# Design review: a nanobody against toxin RelE

The target is the bacterial toxin RelE: MRIIAVKNLKEFWERHPQAKNSLKSWHDETKKANWNNTQDIKKRYIRADFLKNNRVIFDISGNRCRLVVEINYNFKIVFIKFIGTHKEYEEIDPEMINEY

The starting nanobody, numbered sequentially along its chain: QVQLVESGGGSVQAGGSLRLSCAASGRTDSITAMAWFRQAPGKERENVAVIISEDDSTYYAESVKGRFTISRDNAKNTVYLQMNSLKPEDTAVYYCAAEAASRSRSGYLISEYYWGQGTQVTVSS

Structure prediction before any mutation:
């Protein structure tokens, strides 16, 4: 998959160094992945949540971090919509981020 | 905030060409990708092309590959869609879209999707 807005991961793990290895692992695995549908993701990330508008929530670093992405399966692109702590995630609507 | 304004739509005969433009204004330095979508009457909106701000890499829907070219002029904050060998099936409203990063009041980064008003493209046989 092509991953967009990787800068957002780097900014987050610079503030949260304990998440760095987990986020880098997710990034490296996803970059090599060829996801065609949600089942391909669920096989690897069994606790992933699937939302409207091709959005996916990943639990990273033992539930300390939430990663929200939007996936274009046709283009094999993953857009990073949000990366934050569990507490920061409670402040957003992950389906409605674009409505700001 | 990002504002998008499309132009260049119109009517053309099959086999013709059109060039759409999308001018971005506001926080254009936060744009990570720009895209063209289209929606024909009675159909779902389709992503036809994407350009990535980081390296200008491009992606195309199979239905337009080899006929359409997305490009960017960074100096003007403008994205183009060159549409060649147009077919009646290309008739739709074309929308420009931008993915842009922003920072919440709490300081975390989020990514937002902004839309233009759309421009009509009509291809007659």
């Amino acid at each position: 998959m092509r991953i967009i807005a990787v800068k957002n991961l780097k900014e987050f793990w610079e503030r949260h160094p304990q998440a760095k290895n987990s986020l880098k692992s997710w990034h490296d695995e996803t970059k090599k992945a060829n996801w065609n549908n949600t089942q391909d993701i669920k096989k690897r990330y069994i606790r992933a949540d699937f939302l409207k508008n091709n959005r996916v929530i990943f639990d990273i670093s033992g539930n300390r971090c939430r990663l929200v992405v939007e996936i274009n399966y046709n283009f094999k692109i993953v857009f990073i919509k949000f990366i934050g702590t569990h507490k920061e995630y409670e402040e957003i609507d992950p389906e409605m981020i674009n409505e700001y | 905030q990002v504002q998008l304004v499309e132009s260049g739509g119109g009517s053309v005969q099959a086999g013709g060409s059109l060039r759409l433009s999308c001018a971005a204004s506001g926080r254009t330095d936060s744009i990570t990708a720009m895209a063209w979508f289209r929606q024909a009457p009675g159909k779902e909106r389709e992503n036809v092309a994407v350009i990535i701000s980081e390296d200008d890499s491009t992606y195309y829907a199979e239905s337009v590959k080899g006929r359409f070219t997305i490009s960017r002029d960074n100096a003007k904050n403008t994205v183009y869609l060159q549409m060649n060998s147009l077919k009646p099936e290309d008739t739709a409203v074309y929308y420009c879209a931008a993915e842009a990063a922003s920072r919440s009041r709490s300081g975390y980064l989020i990514s937002e999707y902004y839309w233009g008003q759309g421009t009509q493209v009509t291809v007659s046989s």

All structures and outcomes here are computed by a prediction model, and none is measured in an assay.

## 1. A101S

Binder A101, in CDR3, has no steady contact with the target. Set against the starting design, the A101S mutant is predicted to be a stronger binder.

The new hydroxyl hydrogen-bonds to target N8. Nearby, binder S111 gains a hydrogen bond to the backbone of target I80, and binder E112 settles against target N98. A small polar side chain probably helps anchor the loop without crowding it. A101S is carried forward.

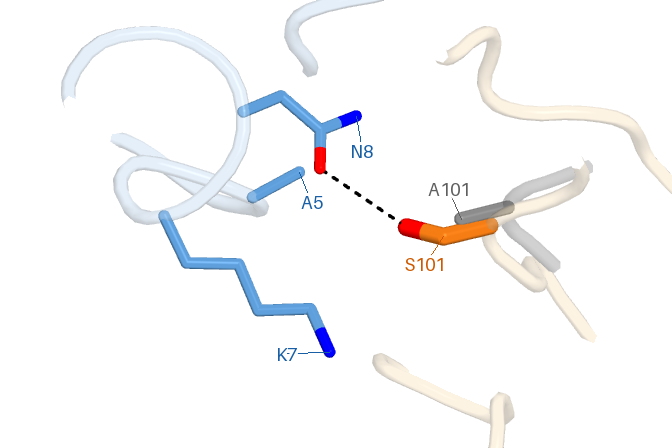
A101S, with the old side chain in gray, the new one in orange, and target A5, K7 and N8 in blue. Here and below, any dashes link polar atoms that lie close in one sampled model; the description keeps to bonds found in a majority of the models.

## 2. I110S

Binder I110, in CDR3, rests against target F82. Should the binder carry I110S, its predicted affinity falls below that of the best design so far.

Serine only grazes target N8 and K81, and binder S111 loses hydrogen bonds to target I80 and K81. The hydrophobic bulk of isoleucine may help seat this stretch of the loop. I110 stays.

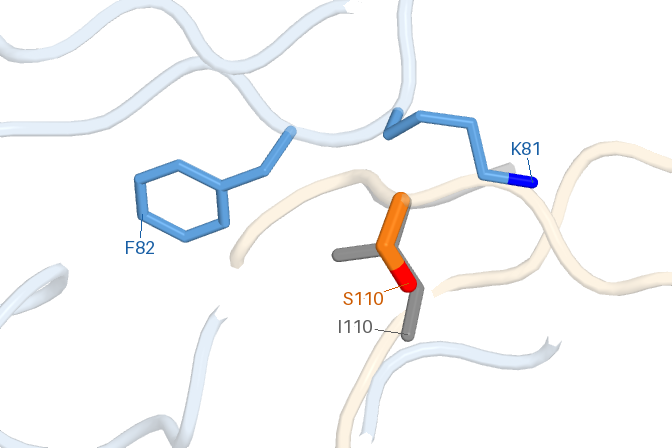
I110S beside target K81 and F82.

## 3. Y108K

Binder Y108, in CDR3, lies across target F82, E88, E91 and I92. In the model, Y108K seems to hurt binding.

Lysine still reaches target F82 and E88 and forms a salt bridge with E91, but it leaves I92. Binder S106, I110 and S111 lose contacts with target E91, F82 and I80, respectively. The charge pair apparently cannot make up for poorer nonpolar packing, so Y108 stays.

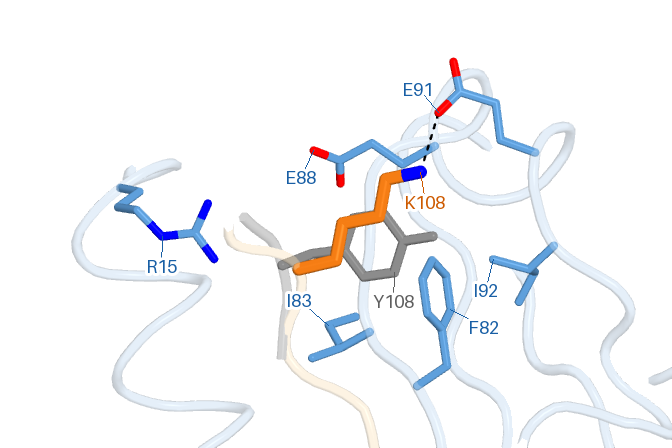
Y108K with target F82, E88, E91 and I92.

## 4. I52D

Binder I52, in CDR2, sits against target R2 and I4. The binder with I52D is expected to bind far less avidly than the best design so far.

The model cannot place this mutant reliably. Although aspartate could in principle pair with target R2, it probably sacrifices nonpolar contact and puts a charge beside target I4. The mutation is dropped.

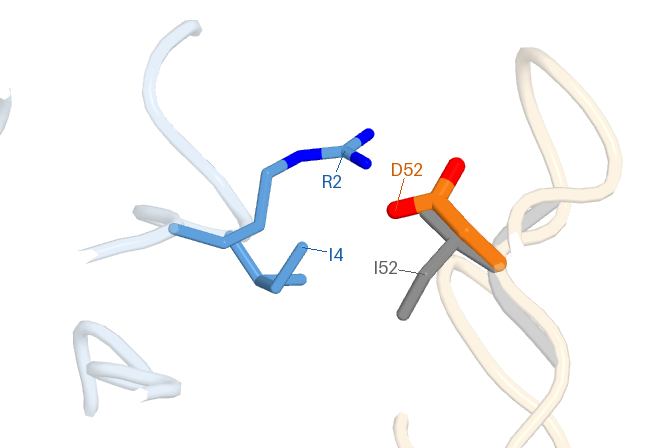
I52D laid onto the earlier design's pose, with target R2 and I4.

## 5. Y113V

Binder Y113, in CDR3, contacts target E70, K81, N98 and Y100, with a backbone hydrogen bond to N98. Swapping in Y113V is predicted to leave a much weaker binder.

Valine reaches only target E99 and Y100. Binder S106 and S111 lose hydrogen bonds to target E91 and K81, and binder I110 comes away from target F82. A large aromatic side chain here may support the whole loop. Y113 is retained.

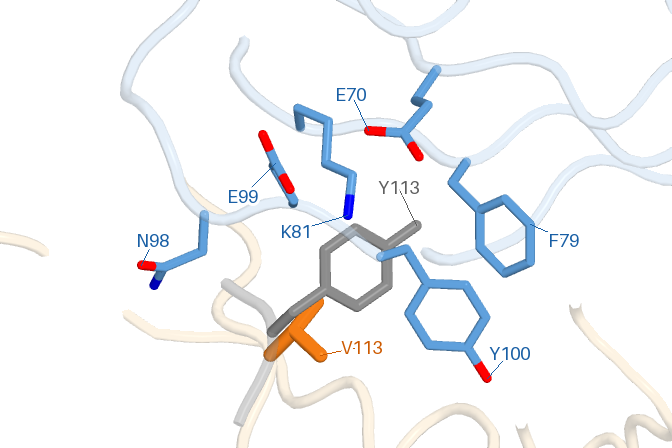
Y113V among target E70, K81, N98, E99 and Y100.

## 6. S111Y

Binder S111, in CDR3, pairs backbone to backbone with target K81 and hydrogen-bonds to the backbone of target I80. Set against the best design so far, the S111Y mutant is a far weaker binder in the prediction.

No dependable binding geometry emerges. With the two main chains so close, there is probably no room for a rigid ring. S111 stays.

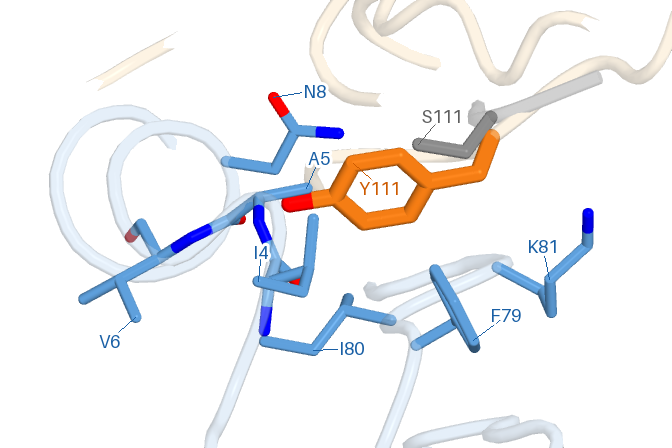
S111Y laid onto the earlier design's pose, near target A5, N8, I80 and K81.

## 7. S111Q

This mutation replaces the same serine, bonded to target I80 and K81, with glutamine. Should the binder carry S111Q, its computed affinity holds about steady.

Glutamine keeps the backbone pairing, lies against target A5, I80 and K81, and hydrogen-bonds to target N8. However, binder A61 and I110 lose touch with target F75 and F82. A flexible polar side chain seems to fit, with gains offsetting losses. S111Q is not adopted.

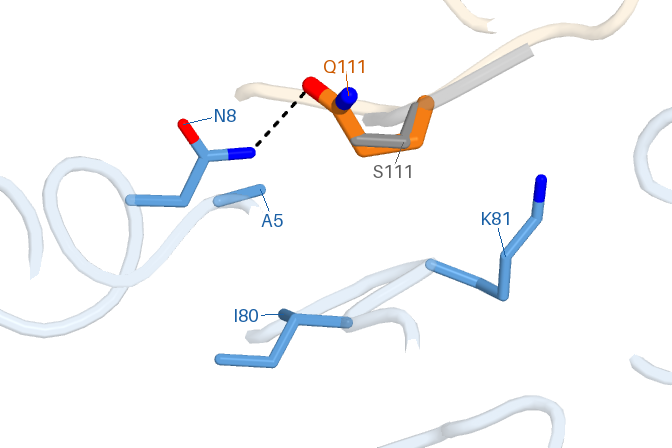
S111Q with target A5, N8, I80 and K81.

## 8. D55G

Binder D55, in CDR2, forms a salt bridge with target R2. As modelled, D55G seems to hurt binding severely.

The mutant has no trustworthy docked position. Glycine removes one of the two acids that engage target R2 and may also loosen the loop, though this mutant cannot separate those effects. D55 stays.

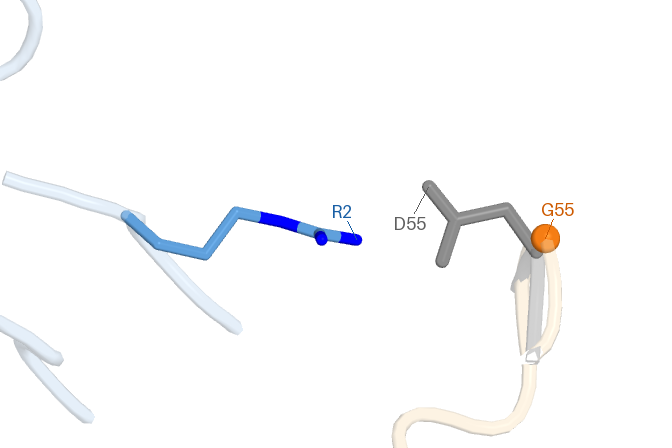
D55G laid onto the earlier design's pose, beside target R2.

## 9. Y108V

Valine replaces binder Y108, whose ring spans target F82, E88, E91 and I92. The binder with Y108V is expected to bind about as avidly as the best design so far.

Valine keeps only target F82 and E88. Binder S106 and S111 lose hydrogen bonds to target E91 and I80, and binder L109 leaves target E11. Those two hydrogen bonds also vanish with Y108K, which suggests that nonpolar character at this position matters more than they do. Y108 is retained.

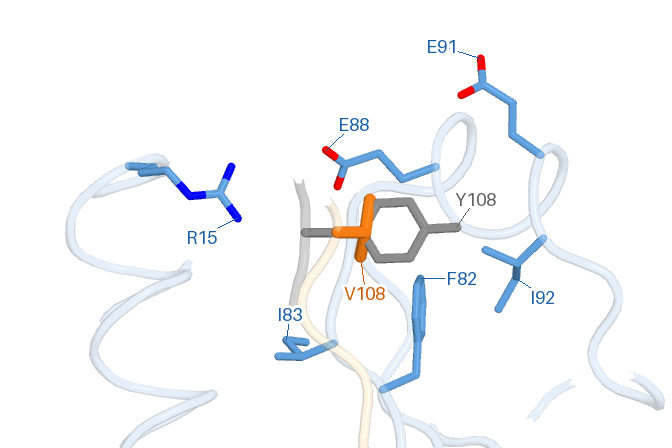
Y108V with target F82, E88, E91 and I92.

## 10. I52F

Phenylalanine replaces binder I52, which touches target R2 and I4. Swapping in I52F is predicted to leave a weaker binder.

The nanobody docks differently, with the ring against target R2, K76 and I77 and away from I4. Hydrophobicity alone appears insufficient, and the compact, branched shape of isoleucine probably matters too. I52 stays.

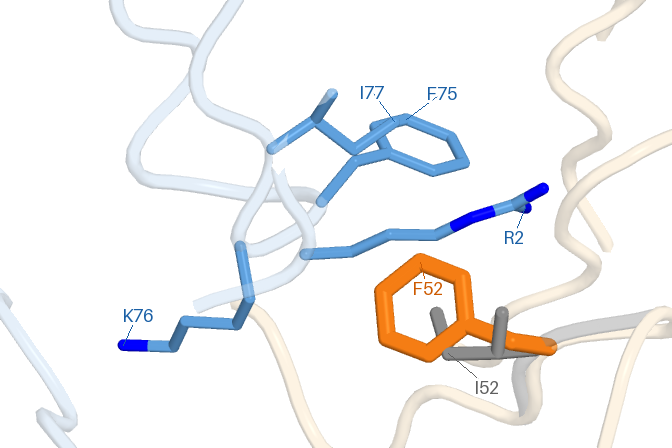
I52F with the old binder laid onto the new pose, near target R2, F75, K76 and I77.

## 11. Y59I

Binder Y59, in CDR2, leans on target R2, F75 and I77. Set against the best design so far, the Y59I mutant is computed to be a far weaker binder.

The complex is too uncertain for its contacts to be read. Isoleucine is hydrophobic but probably lacks the reach and flat face to cover all three target residues. It is not kept.

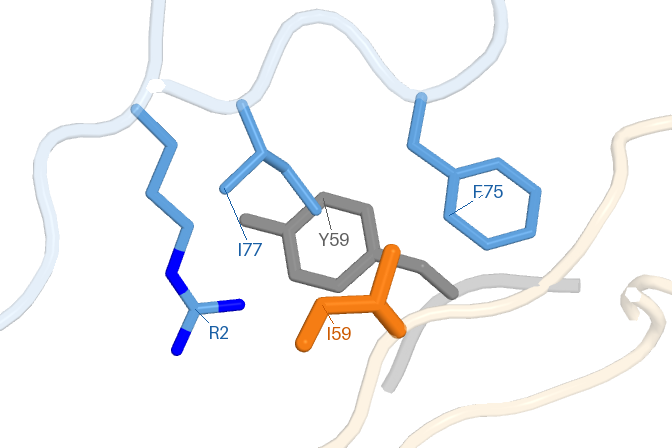
Y59I with target R2, F75 and I77.

## 12. Y59R

Arginine takes the place of the same tyrosine against target R2, F75 and I77. Should the binder carry Y59R, its predicted affinity falls steeply.

Again the model finds no convincing arrangement. Arginine has length but no aromatic ring, and it would probably bring positive charge close to target R2. Y59 stays.

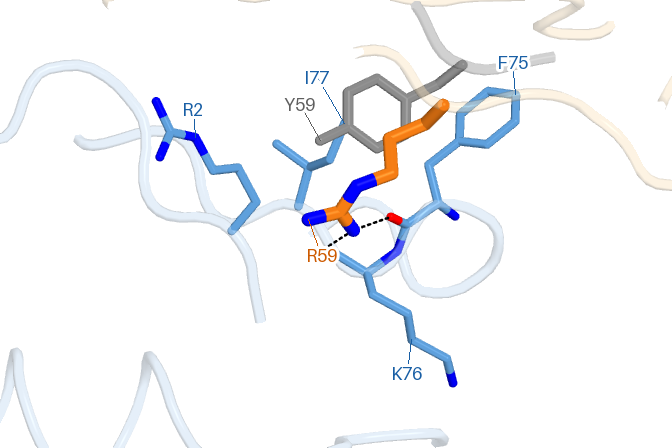
Y59R with target R2, F75, K76 and I77.

## 13. Y59N

This mutation puts a short amide where binder Y59 meets target R2, F75 and I77. In the prediction, Y59N seems to hurt binding badly.

The binding mode is unresolved, and the mutation is dropped. With aliphatic, charged and polar replacements all faring poorly, the tyrosine ring is the likely requirement, although its hydroxyl may also contribute.

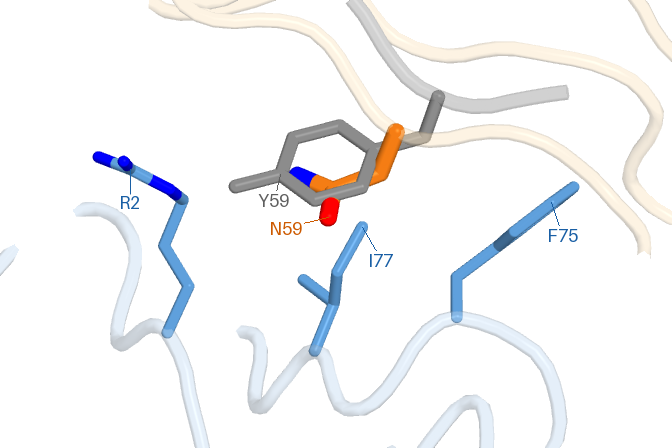
Y59N with target R2, F75 and I77.

## 14. I110R

Arginine replaces binder I110 at its contact with target F82. The binder with I110R is expected to bind less avidly than the best design so far.

Arginine merely brushes target K81 and M96, while binder S106 and S111 lose hydrogen bonds to target E91 and K81. As with serine, a polar replacement appears to unsettle the loop. I110 stays.

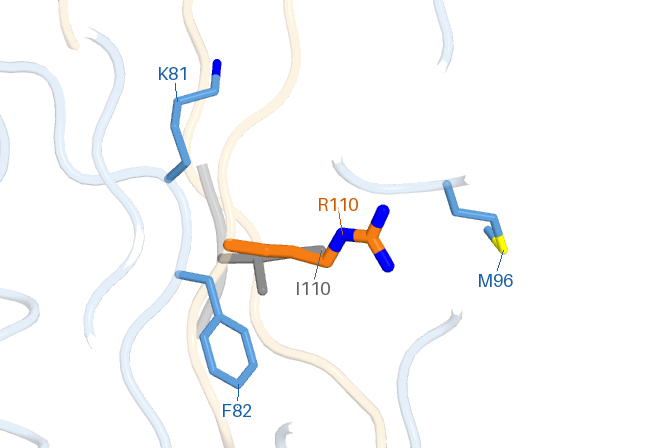
I110R near target K81, F82 and M96.

## 15. T32N

Binder T32, in CDR1, makes only glancing contact with target I4. Swapping in T32N is predicted to leave a stronger binder.

Asparagine fits against target I4 and A5. No new hydrogen bond appears, so closer packing is the likely benefit. T32N joins A101S in the best design so far.

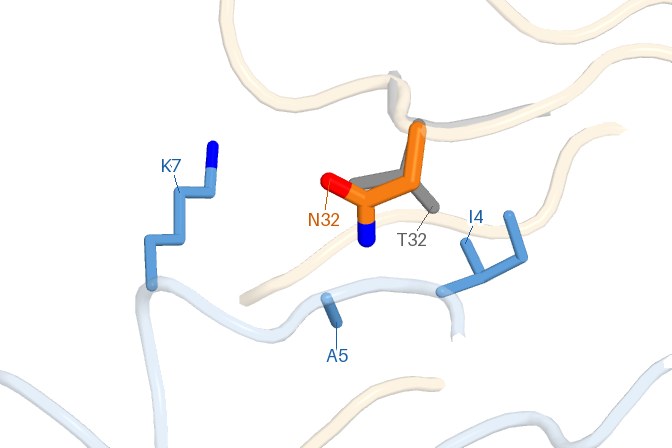
T32N with target I4, A5 and K7.

## 16. Y108I

In the updated design, binder Y108 contacts target F82, E88 and I92. Set against that design, the Y108I mutant is modelled as a roughly equivalent binder.

Isoleucine covers target F82, E88 and E91. Like valine, it suggests that a nonpolar side chain suffices here even without a ring. With no clear gain, Y108 is retained.

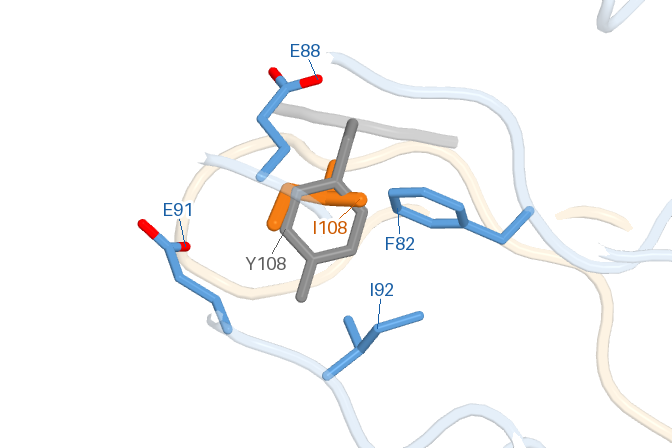
Y108I with target F82, E88, E91 and I92.

## 17. Y113W

In the model of the best design so far, binder Y113 now only skims target E70, F79 and K81. Should the binder carry Y113W, its predicted affinity rises.

Tryptophan rests on target F79, hydrogen-bonds to target E70 and makes a backbone hydrogen bond to target N98. The indole probably helps by combining a broad face with an NH donor, both of which valine lacks. Y113W is carried forward.

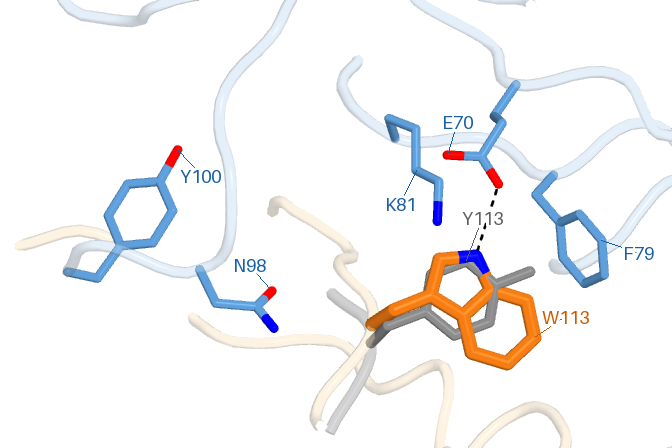
Y113W among target E70, F79, K81 and N98.

## 18. E99D

Binder E99, in CDR3, touches target F79 and forms a salt bridge with target K81. As computed, E99D seems binding-neutral.

Aspartate preserves both contacts, so either acid appears to serve. Binder S111 gains packing against target K81, while binder W113 loses its backbone hydrogen bond to target N98. E99D is not adopted.

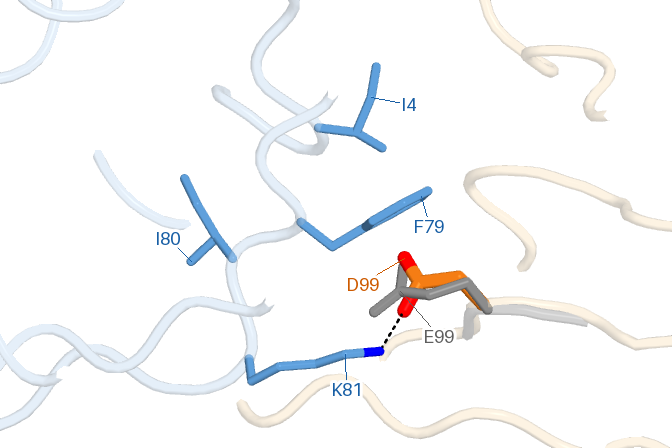
E99D with target I4, F79, I80 and K81.

## The final design and what the predictions favor

The best design overall is A101S+T32N+Y113W, predicted to bind far better than the start through a confidently modelled interface.

Its sequence: QVQLVESGGGSVQAGGSLRLSCAASGRTDSINAMAWFRQAPGKERENVAVIISEDDSTYYAESVKGRFTISRDNAKNTVYLQMNSLKPEDTAVYYCAAEASSRSRSGYLISEWYWGQGTQVTVSS

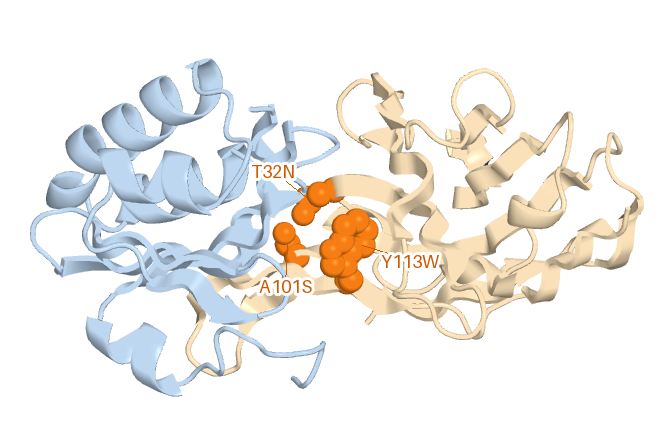
The final complex, with the target in pale blue, the binder in pale orange and the side chains changed by A101S+T32N+Y113W as orange spheres.

In CDR2, the predictions favor surrounding target R2 with a branched hydrophobe at binder position 52, an acid at 55 and tyrosine at 59. Binder E54 and S57 also engage target R2, and binder N47, V50 and A61 cover target F75, but these five positions are untested.

In CDR3, they favor backbone pairing with target K81 through serine or glutamine at binder position 111. Isoleucine at 110 beats both polar replacements, perhaps by shaping the loop, since it is not among the final design's direct contacts. Position 113 prefers a large aromatic, with tryptophan the best tried. Position 108 accepts tyrosine, valine or isoleucine, and 99 accepts either acid. Small polar residues help where contact is initially sparse: binder S101 against target N8, and binder N32 in CDR1 against target A5.

The changes to avoid in the binder, by these predictions, are aspartate or phenylalanine at 52, glycine at 55, loss of the ring at 59 or 113, lysine at 108, serine or arginine at 110, and a bulky ring at 111.